Mutating a minibinder against an SCP2 domain-containing protein

The target is an SCP2 domain-containing protein from Acidimicrobiaceae.

Target sequence: MGKWLSQEWIDDTKALGGDMPVRPGLGAKINYLVTDGPEGDAQYFWVVEDGRLSDAGLGELEGAELQMTMTYEDARSIQTGSLDANTAFMQGKLKVTGSDMSKLLQLLPITSSPEYRTLETKLAELTEF

Starting binder sequence: MSKKEEKEELEELYEELKERGRNFMKFIKELFEEAEEMVEKLLEGGNEELAEEIIRALIEAIRRFYQAFLRQVRRLMRFARRLEEEE

Computed backbone of the complex, before any changes:
Amino acid sequence: MGKWLSQEWIDDTKALGGDMPVRPGLGAKINYLVTDGPEGDAQYFWVVEDGRLSDAGLGELEGAELQMTMTYEDARSIQTGSLDANTAFMQGKLKVTGSDMSKLLQLLPITSSPEYRTLETKLAELTEF
Amino acid sequence: MSKKEEKEELEELYEELKERGRNFMKFIKELFEEAEEMVEKLLEGGNEELAEEIIRALIEAIRRFYQAFLRQVRRLMRFARRLEEEE
């Protein structure tokens, strides 16, 4: 079981995300900023290519098209399933910005899929929050 | 909490809800404009299946945002009704 926001958590994320169905042409490079945590701010990134997670890591990815920003407590609540991401966005708790917002459209088929929901569930089960 | 503090809280919640509604509508308008352009290019390139997937996903995302917004409206309305009954 990997601590959330650790390298082990990143490794679990990559393993699960790499098994997603191939969706040619759908992808984005995404930075995540999690603020106000017990150890300060945390950053990680995802690289999605053809519907699958081709890379992920701690830190900031240069050239990312999207930025997701939320507080540690809000991010934890989303990851554990206790806060709906849609509700968090409407409450101003999940902020989405970026240099190419069309990439958000490319993510929608992926994040709306049952395979993505299964991934979220499996990752949460492997994660120590 | 005093009734004055509760009325101030209600006003703050209402202003927050209005701002989020405006931002949501602006965001959706921008996404729709991007989607029109992307879908047109995909259809011209013969990628009809991908164009359909994007449209369906966008519609579902809009529906989820709308339902979340309605839940917040209902919560606000119940709070306001309680304050009126206490007067």

Every structure and every effect on binding described here is computed rather than measured.

Problem: The starting binder is our first working design. Could you tell me whether its Phe27Ile + Ala57Met + Ala68Asn variant is predicted to lose or gain affinity?

Solution: It is predicted to lose affinity. In the working design, binder Phe27 rests against target Phe89, Met101 and Leu104, Ala57 against target Leu108 and Pro109, and Ala68 against target Thr87. The variant cannot be placed reliably on the target. Losing the aromatic ring or crowding either alanine site could be responsible.

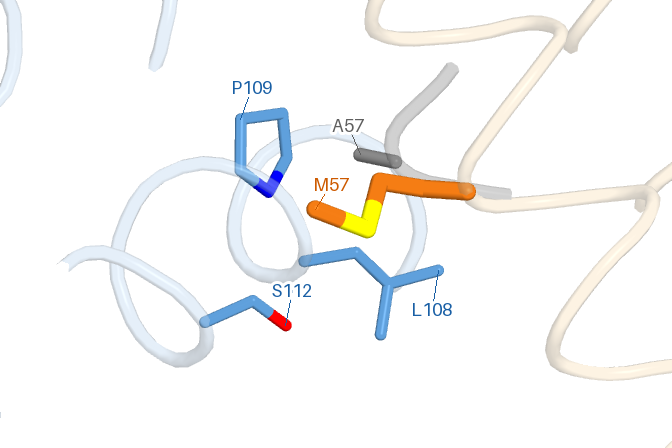
Binder mutation Ala57Met beside target Leu108, Pro109 and Ser112, with the old side chain gray, the new one orange and target residues blue. Throughout, dashed lines are the polar contacts of just the one model drawn; the discussion ignores those that don't recur across predictions.

Problem: Is the Ala57Gly variant expected to bind more tightly than the working design?

Solution: No, predicted binding is essentially unchanged, so alanine stays. Without the methyl group, binder position 57 only grazes target Leu108, Pro109 and Ser112, while binder Glu60 gains contact with Ser112. The loss and gain may offset each other.

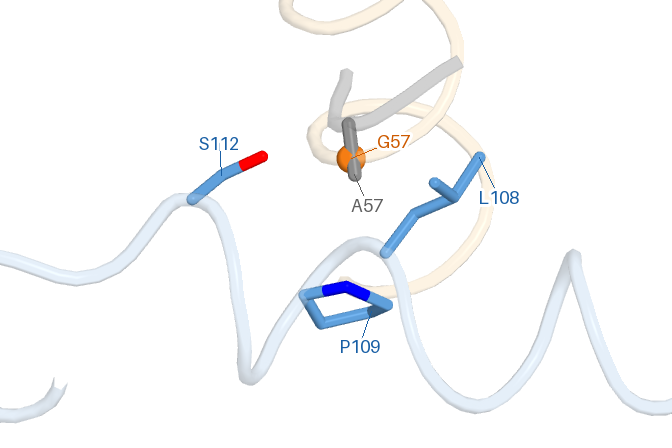
Binder mutation Ala57Gly beside target Leu108, Pro109 and Ser112.

Problem: Give a verdict on Ala35Gly + Met38Thr + Phe65Tyr: tighter, looser or the same predicted binding?

Solution: Looser, by prediction, and the mutations are dropped. Binder Ala35 and Met38 originally share target Leu105, with Met38 also reaching target Ser102 and Gln106, and binder Phe65 meets target Asn86 and Phe89. No dependable bound arrangement emerges for the variant. Smaller side chains may uncover the leucine, glycine may weaken the helix, or the tyrosine hydroxyl may fit poorly.

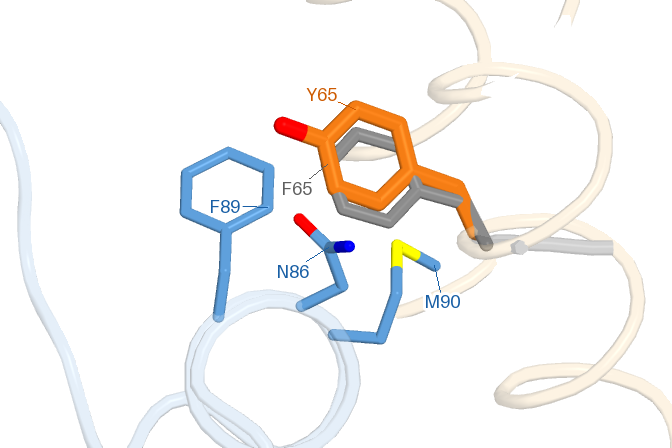
Binder mutation Phe65Tyr with target Asn86, Phe89 and Met90.

Problem: Does Leu31Met + Glu53Thr + Ala61Asn improve the modelled fit with the target?

Solution: Yes, predicted binding improves, and this becomes the working design. Binder Met31 keeps leucine's contact with target Leu105 and also reaches Leu104, as suits a longer, flexible nonpolar chain. Binder position 53 trades a salt bridge with target Arg23 for packing against Pro109. Binder position 61 trades contact with target Leu108 for a hydrogen bond to Ser112. Any of the three could supply the gain.

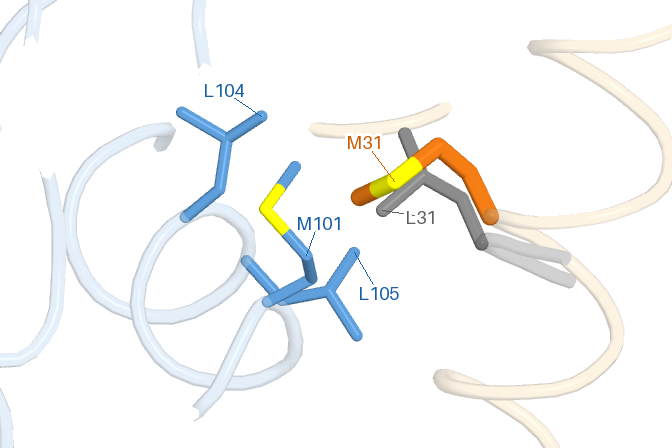
Binder mutation Leu31Met with target Met101, Leu104 and Leu105.

Problem: Is the Glu16Thr variant predicted to be the better binder here?

Solution: Yes, it is predicted better, and Thr16 is carried forward. Neither glutamate nor threonine at this site in the binder's first helix touches the target consistently, so the contacts do not explain the improvement.

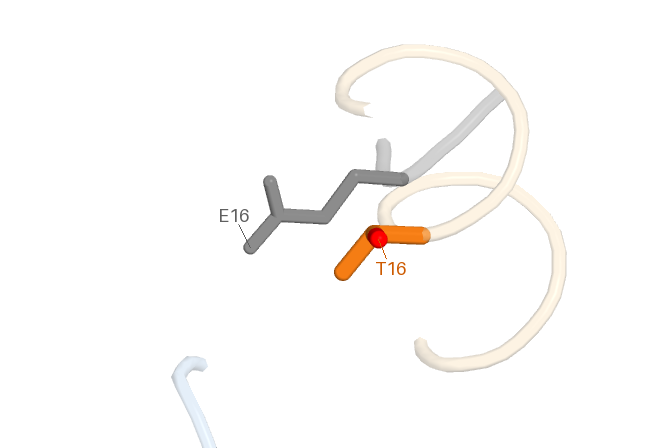
Binder mutation Glu16Thr, with no target residue close enough to draw.

Problem: Briefly, what does Glu19Arg + Ala57Gly do to predicted binding?

Solution: It improves predicted binding, and both mutations are kept. Binder position 19 has no lasting target contact before or after, and Gly57 only brushes target Leu108 and Pro109, where alanine was packed. Nearby, binder Leu50 gains target Gly25, and binder Ile54 gains target Leu105 and Gln106. In exchange, binder Met38, Leu58 and Asn61 lose their links to target Gln106, Leu108 and Ser112, respectively. The helix may be settling differently. Ala57Gly alone was neutral in an earlier background, so its effect here cannot be separated from the arginine's.

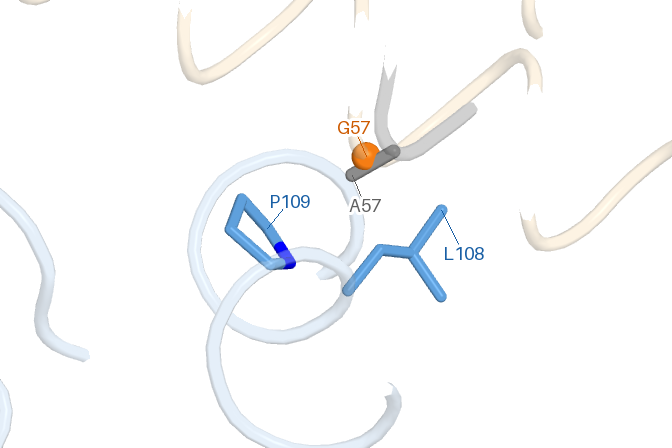
Binder mutation Ala57Gly with target Leu108 and Pro109.

Problem: Would you tell me whether Phe27Trp + Ala68Gln + Arg71Lys loses or gains predicted affinity relative to the working design?

Solution: It loses predicted affinity and is set aside. Binder Trp27 keeps target Phe89 but swaps Leu104 for Leu108. Binder Gln68 touches target Thr87, where alanine also touched Met90. Binder Lys71 keeps neither arginine's salt bridge to target Asp84 nor its hydrogen bond to Thr87. Those polar losses or the bulkier ring may outweigh the contact that binder Met38 regains with target Gln106.

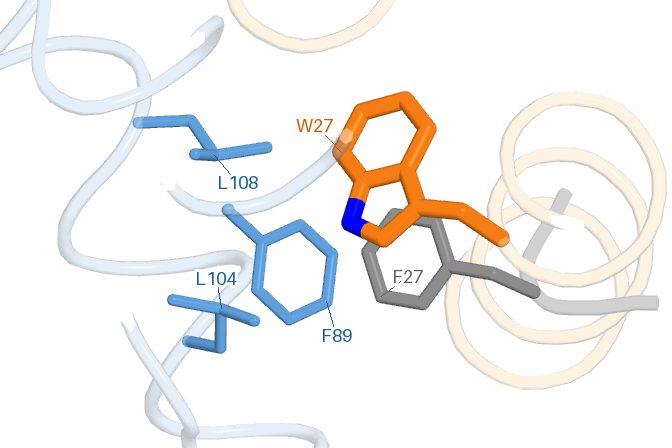
Binder mutation Phe27Trp with target Phe89, Leu104 and Leu108.

Problem: Is the Glu34Gln variant computed to hold the target more tightly than the working design?

Solution: No, computed binding is essentially unchanged, and glutamate stays. Binder Glu34 skims target Ser102 and Leu105, whereas glutamine lies against target Met101 and Ser102 and hydrogen-bonds to the serine's backbone. Binder Leu50, however, loses target Gly25. A closer local fit need not improve the whole interface.

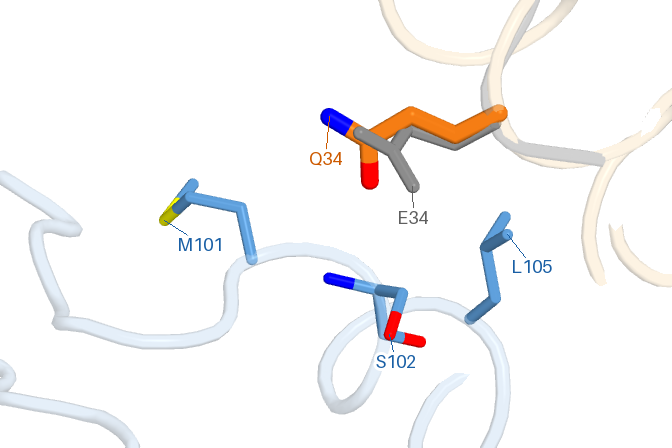
Binder mutation Glu34Gln with target Met101, Ser102 and Leu105.

Problem: What is your verdict on Arg20Met: tighter, looser or the same predicted binding?

Solution: Tighter, by prediction, and Met20 joins the working design. Binder Arg20 touches target Gln91 and hydrogen-bonds to its backbone. Methionine gives up that bond but lies against both target Met90 and Gln91. Its neighbors take over the polar work: binder Arg19 bonds to the Gln91 backbone, and binder Asn23 touches Met90 and bonds to its backbone. These gains appear to outweigh binder Phe27 losing target Leu104 and binder Arg71 losing its salt bridge to target Asp84.

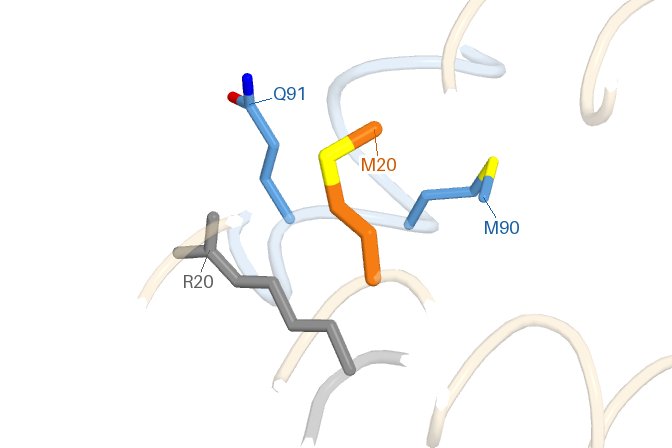
Binder mutation Arg20Met with target Met90 and Gln91.

Problem: Does Met25Glu improve modelled complementarity at the interface?

Solution: No, predicted binding is unchanged, and methionine stays. Binder position 25 makes no steady contact with the target as either residue, which probably explains why it tolerates a charge.

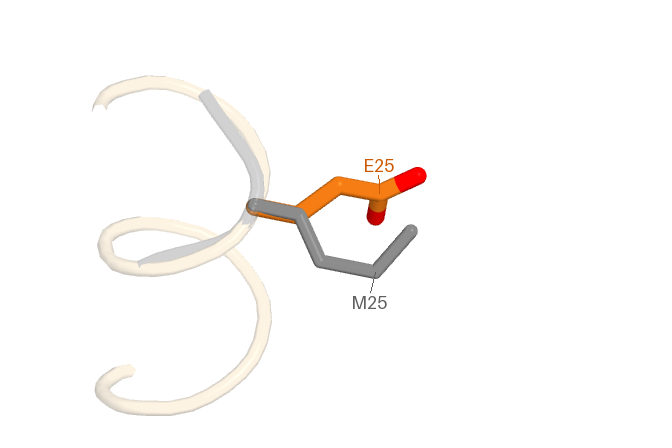
Binder mutation Met25Glu, with no target residue near enough to show.

Problem: Is the Asn23Leu variant predicted to be the better binder?

Solution: No, it is predicted worse, so asparagine stays. Both residues touch target Met90, but binder Asn23 also hydrogen-bonds to the backbone of target Phe89 and Met90. Leucine is similar in size and has no amide to make those bonds, so their loss is the likely cost.

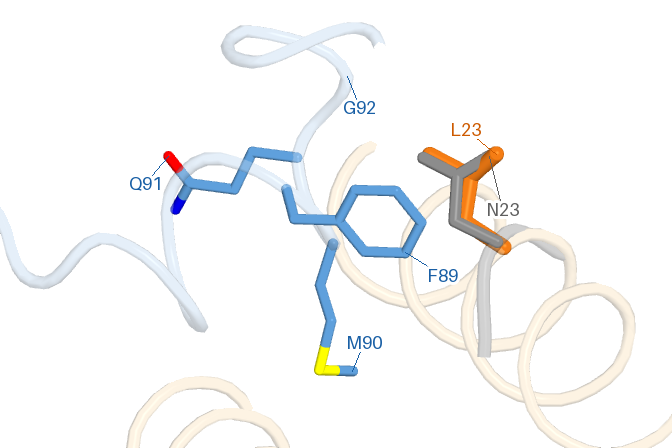
Binder mutation Asn23Leu with target Phe89, Met90, Gln91 and Gly92.

Problem: In brief, how does Phe65Met + Ala68Gln + Glu84Leu affect predicted binding?

Solution: It improves predicted binding, and all three mutations are carried forward. Binder Met65 meets target Asn86, Phe89 and Met90, just as phenylalanine did. Where binder Ala68 simply touched target Thr87, glutamine hydrogen-bonds to it and reaches target Asp84. The binder's own position 84 has no regular target contact either way. Elsewhere, binder Asn61 loses a hydrogen bond to the backbone of target Leu108, and binder Arg64 and Phe69 lose target Asn86 and Met90, respectively. The glutamine's bond may help, but that mutation is never tested alone and also appeared in an earlier, poorer design.

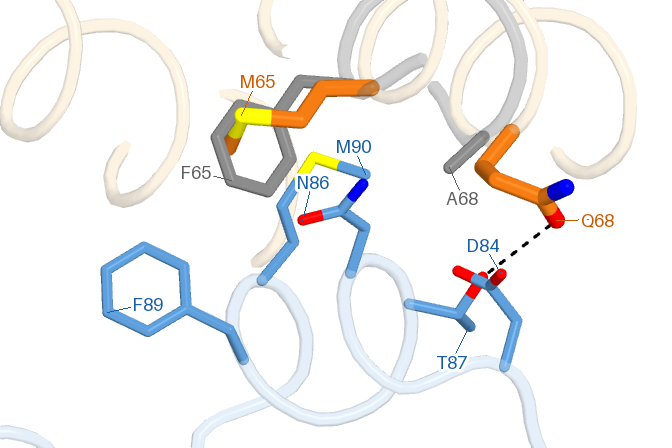
Binder mutations Phe65Met + Ala68Gln with target Asp84, Asn86, Thr87, Phe89 and Met90.

Problem: Could you say whether Asn23Leu + Gly57Ile is expected to lose or gain affinity?

Solution: It is expected to lose a great deal, and both mutations are dropped. Binder Leu23 again touches target Met90 without asparagine's backbone hydrogen bond. Binder Ile57 presses against target Leu108 and Pro109, which glycine only grazed, while binder Thr16, Ala35 and Leu50 lose target Gln91, Leu105 and Gly25, respectively. The fall is larger than for Asn23Leu alone in the previous background, suggesting that the branched isoleucine props the surfaces apart.

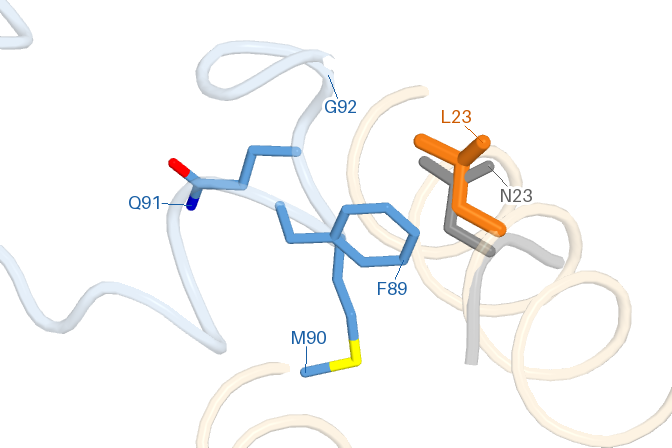
Binder mutation Asn23Leu beside target Phe89, Met90, Gln91 and Gly92.

Problem: Is the Leu17Phe variant predicted to bind more tightly than the working design?

Solution: No, predicted binding is about the same, and leucine stays. Neither side chain at binder position 17 engages the target steadily, so the ring presumably has nothing there to cover.

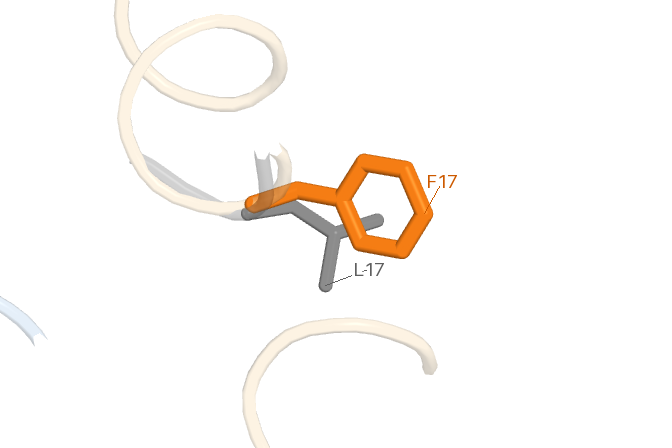
Binder mutation Leu17Phe, with no target residue close enough to appear.

Problem: Give a verdict on Met25Glu + Ala35Asn + Phe79Tyr: tighter, looser or the same in prediction?

Solution: Far looser in prediction, so the working design stands. The variant has no trustworthy placement on the target. Of the original binder residues, only Ala35 has a steady partner, target Leu105, and Met25Glu was neutral alone. A larger, polar asparagine against that leucine is therefore the main suspect, although Phe79Tyr cannot be excluded.

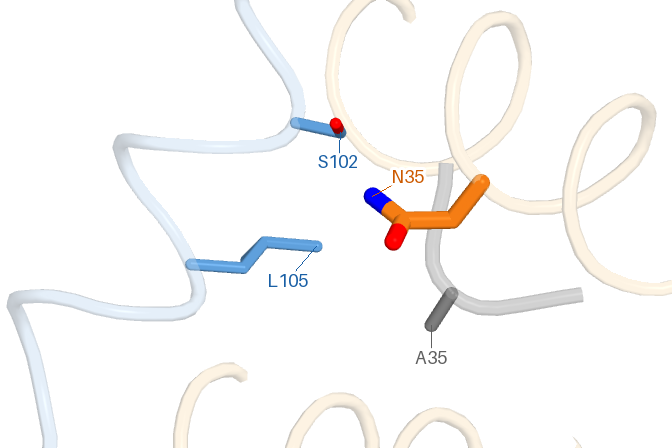
Binder mutation Ala35Asn with target Ser102 and Leu105.

Problem: Does Glu87Val improve the computed fit at the interface?

Solution: No, computed binding is unchanged, and glutamate stays. This residue sits in the loop at the binder's C-terminus, where neither side chain keeps contact with the target, so its chemistry probably matters little.

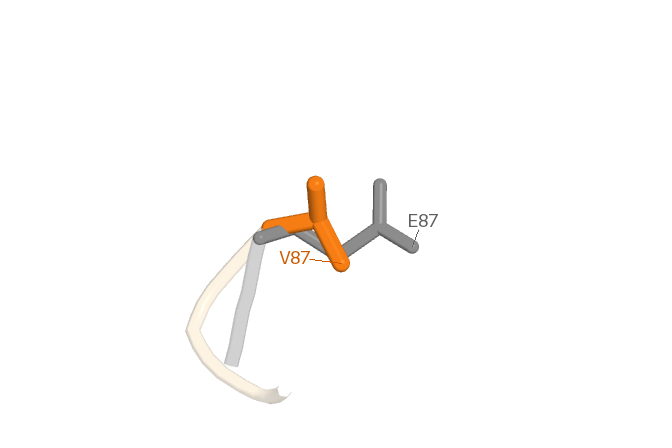
Binder mutation Glu87Val, with no target residue near enough to draw.

Problem: Is the Phe27Tyr + Ile54Val + Met65Thr variant predicted to be the better binder here?

Solution: No, it is predicted far worse and is not kept. Binder Tyr27 retains target Phe89 but loses Leu108. Binder Ile54 lay against target Leu105 and Gln106, whereas valine only brushes target Leu26, Leu105 and Pro109. Binder Thr65 keeps target Asn86 and Met90 but loses Phe89. Although binder Phe69 regains target Met90, binder Thr16 and Arg19 lose target Gln91, and binder Glu34 loses target Ser102. Each mutation shortens a nonpolar side chain, adds a hydroxyl or both, so all three may contribute.

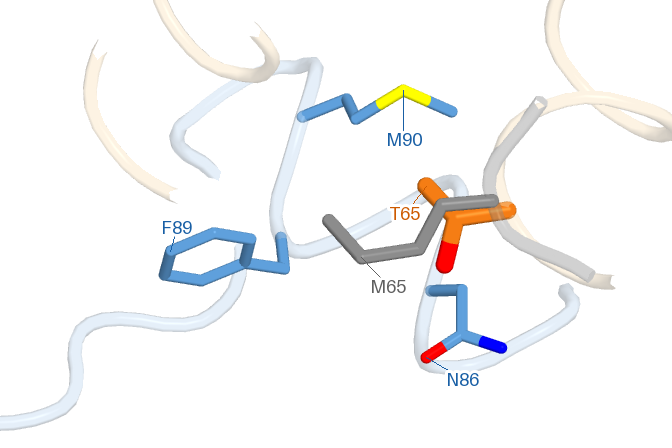
Binder mutation Met65Thr with target Asn86, Phe89 and Met90.

The best design overall carries Glu16Thr + Glu19Arg + Arg20Met + Leu31Met + Glu53Thr + Ala57Gly + Ala61Asn + Phe65Met + Ala68Gln + Glu84Leu. It is predicted to bind far better than the starting binder, and its interface is modelled with confidence.

Final binder sequence: MSKKEEKEELEELYETLKRMGRNFMKFIKEMFEEAEEMVEKLLEGGNEELAETIIRGLIENIRRMYQQFLRQVRRLMRFARRLLEEE

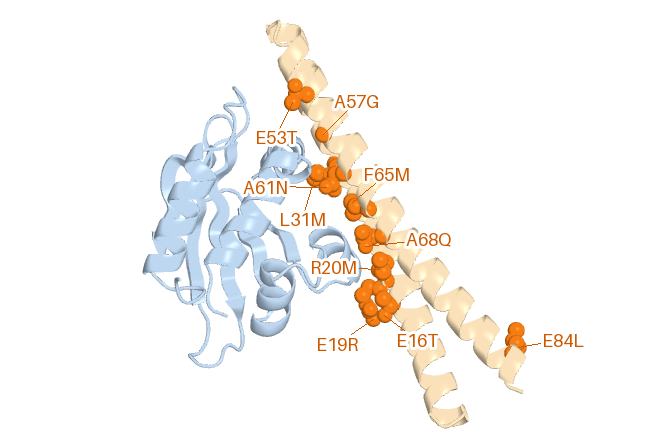
The whole final complex, with the target pale blue, the binder pale orange and the side chains that differ from the start as orange spheres.

The predictions favor a binder that covers target Phe89, Met90, Leu104, Leu105 and Leu108 with nonpolar side chains. The binder's first helix supplies Met20, Phe24, Phe27, Met31, Ala35 and Met38, and its second supplies Ile54, Leu58 and Met65. Of these, only Met20 is supported by a single-mutation comparison. Opposite target Leu108 and Pro109, the predictions favor keeping binder position 57 small, as glycine or alanine.

Around that core, they favor amides that can hydrogen-bond. The clearest case is binder Asn23 on the backbone of target Met90, with less direct support for binder Asn61 on target Asn86 and binder Gln68 on target Thr87. Threonine is preferred to glutamate at binder position 16, for no clear reason, while positions 17, 25, 34 and 87 tolerate the single mutations tried.

The predictions argue against leucine at binder position 23. Less certainly, because these mutations come in groups, they also argue against bulk at 57, replacing Phe27, Ala35 or Arg71, shortening the side chains at 38 or 54, and placing a hydroxyl-bearing residue at 65.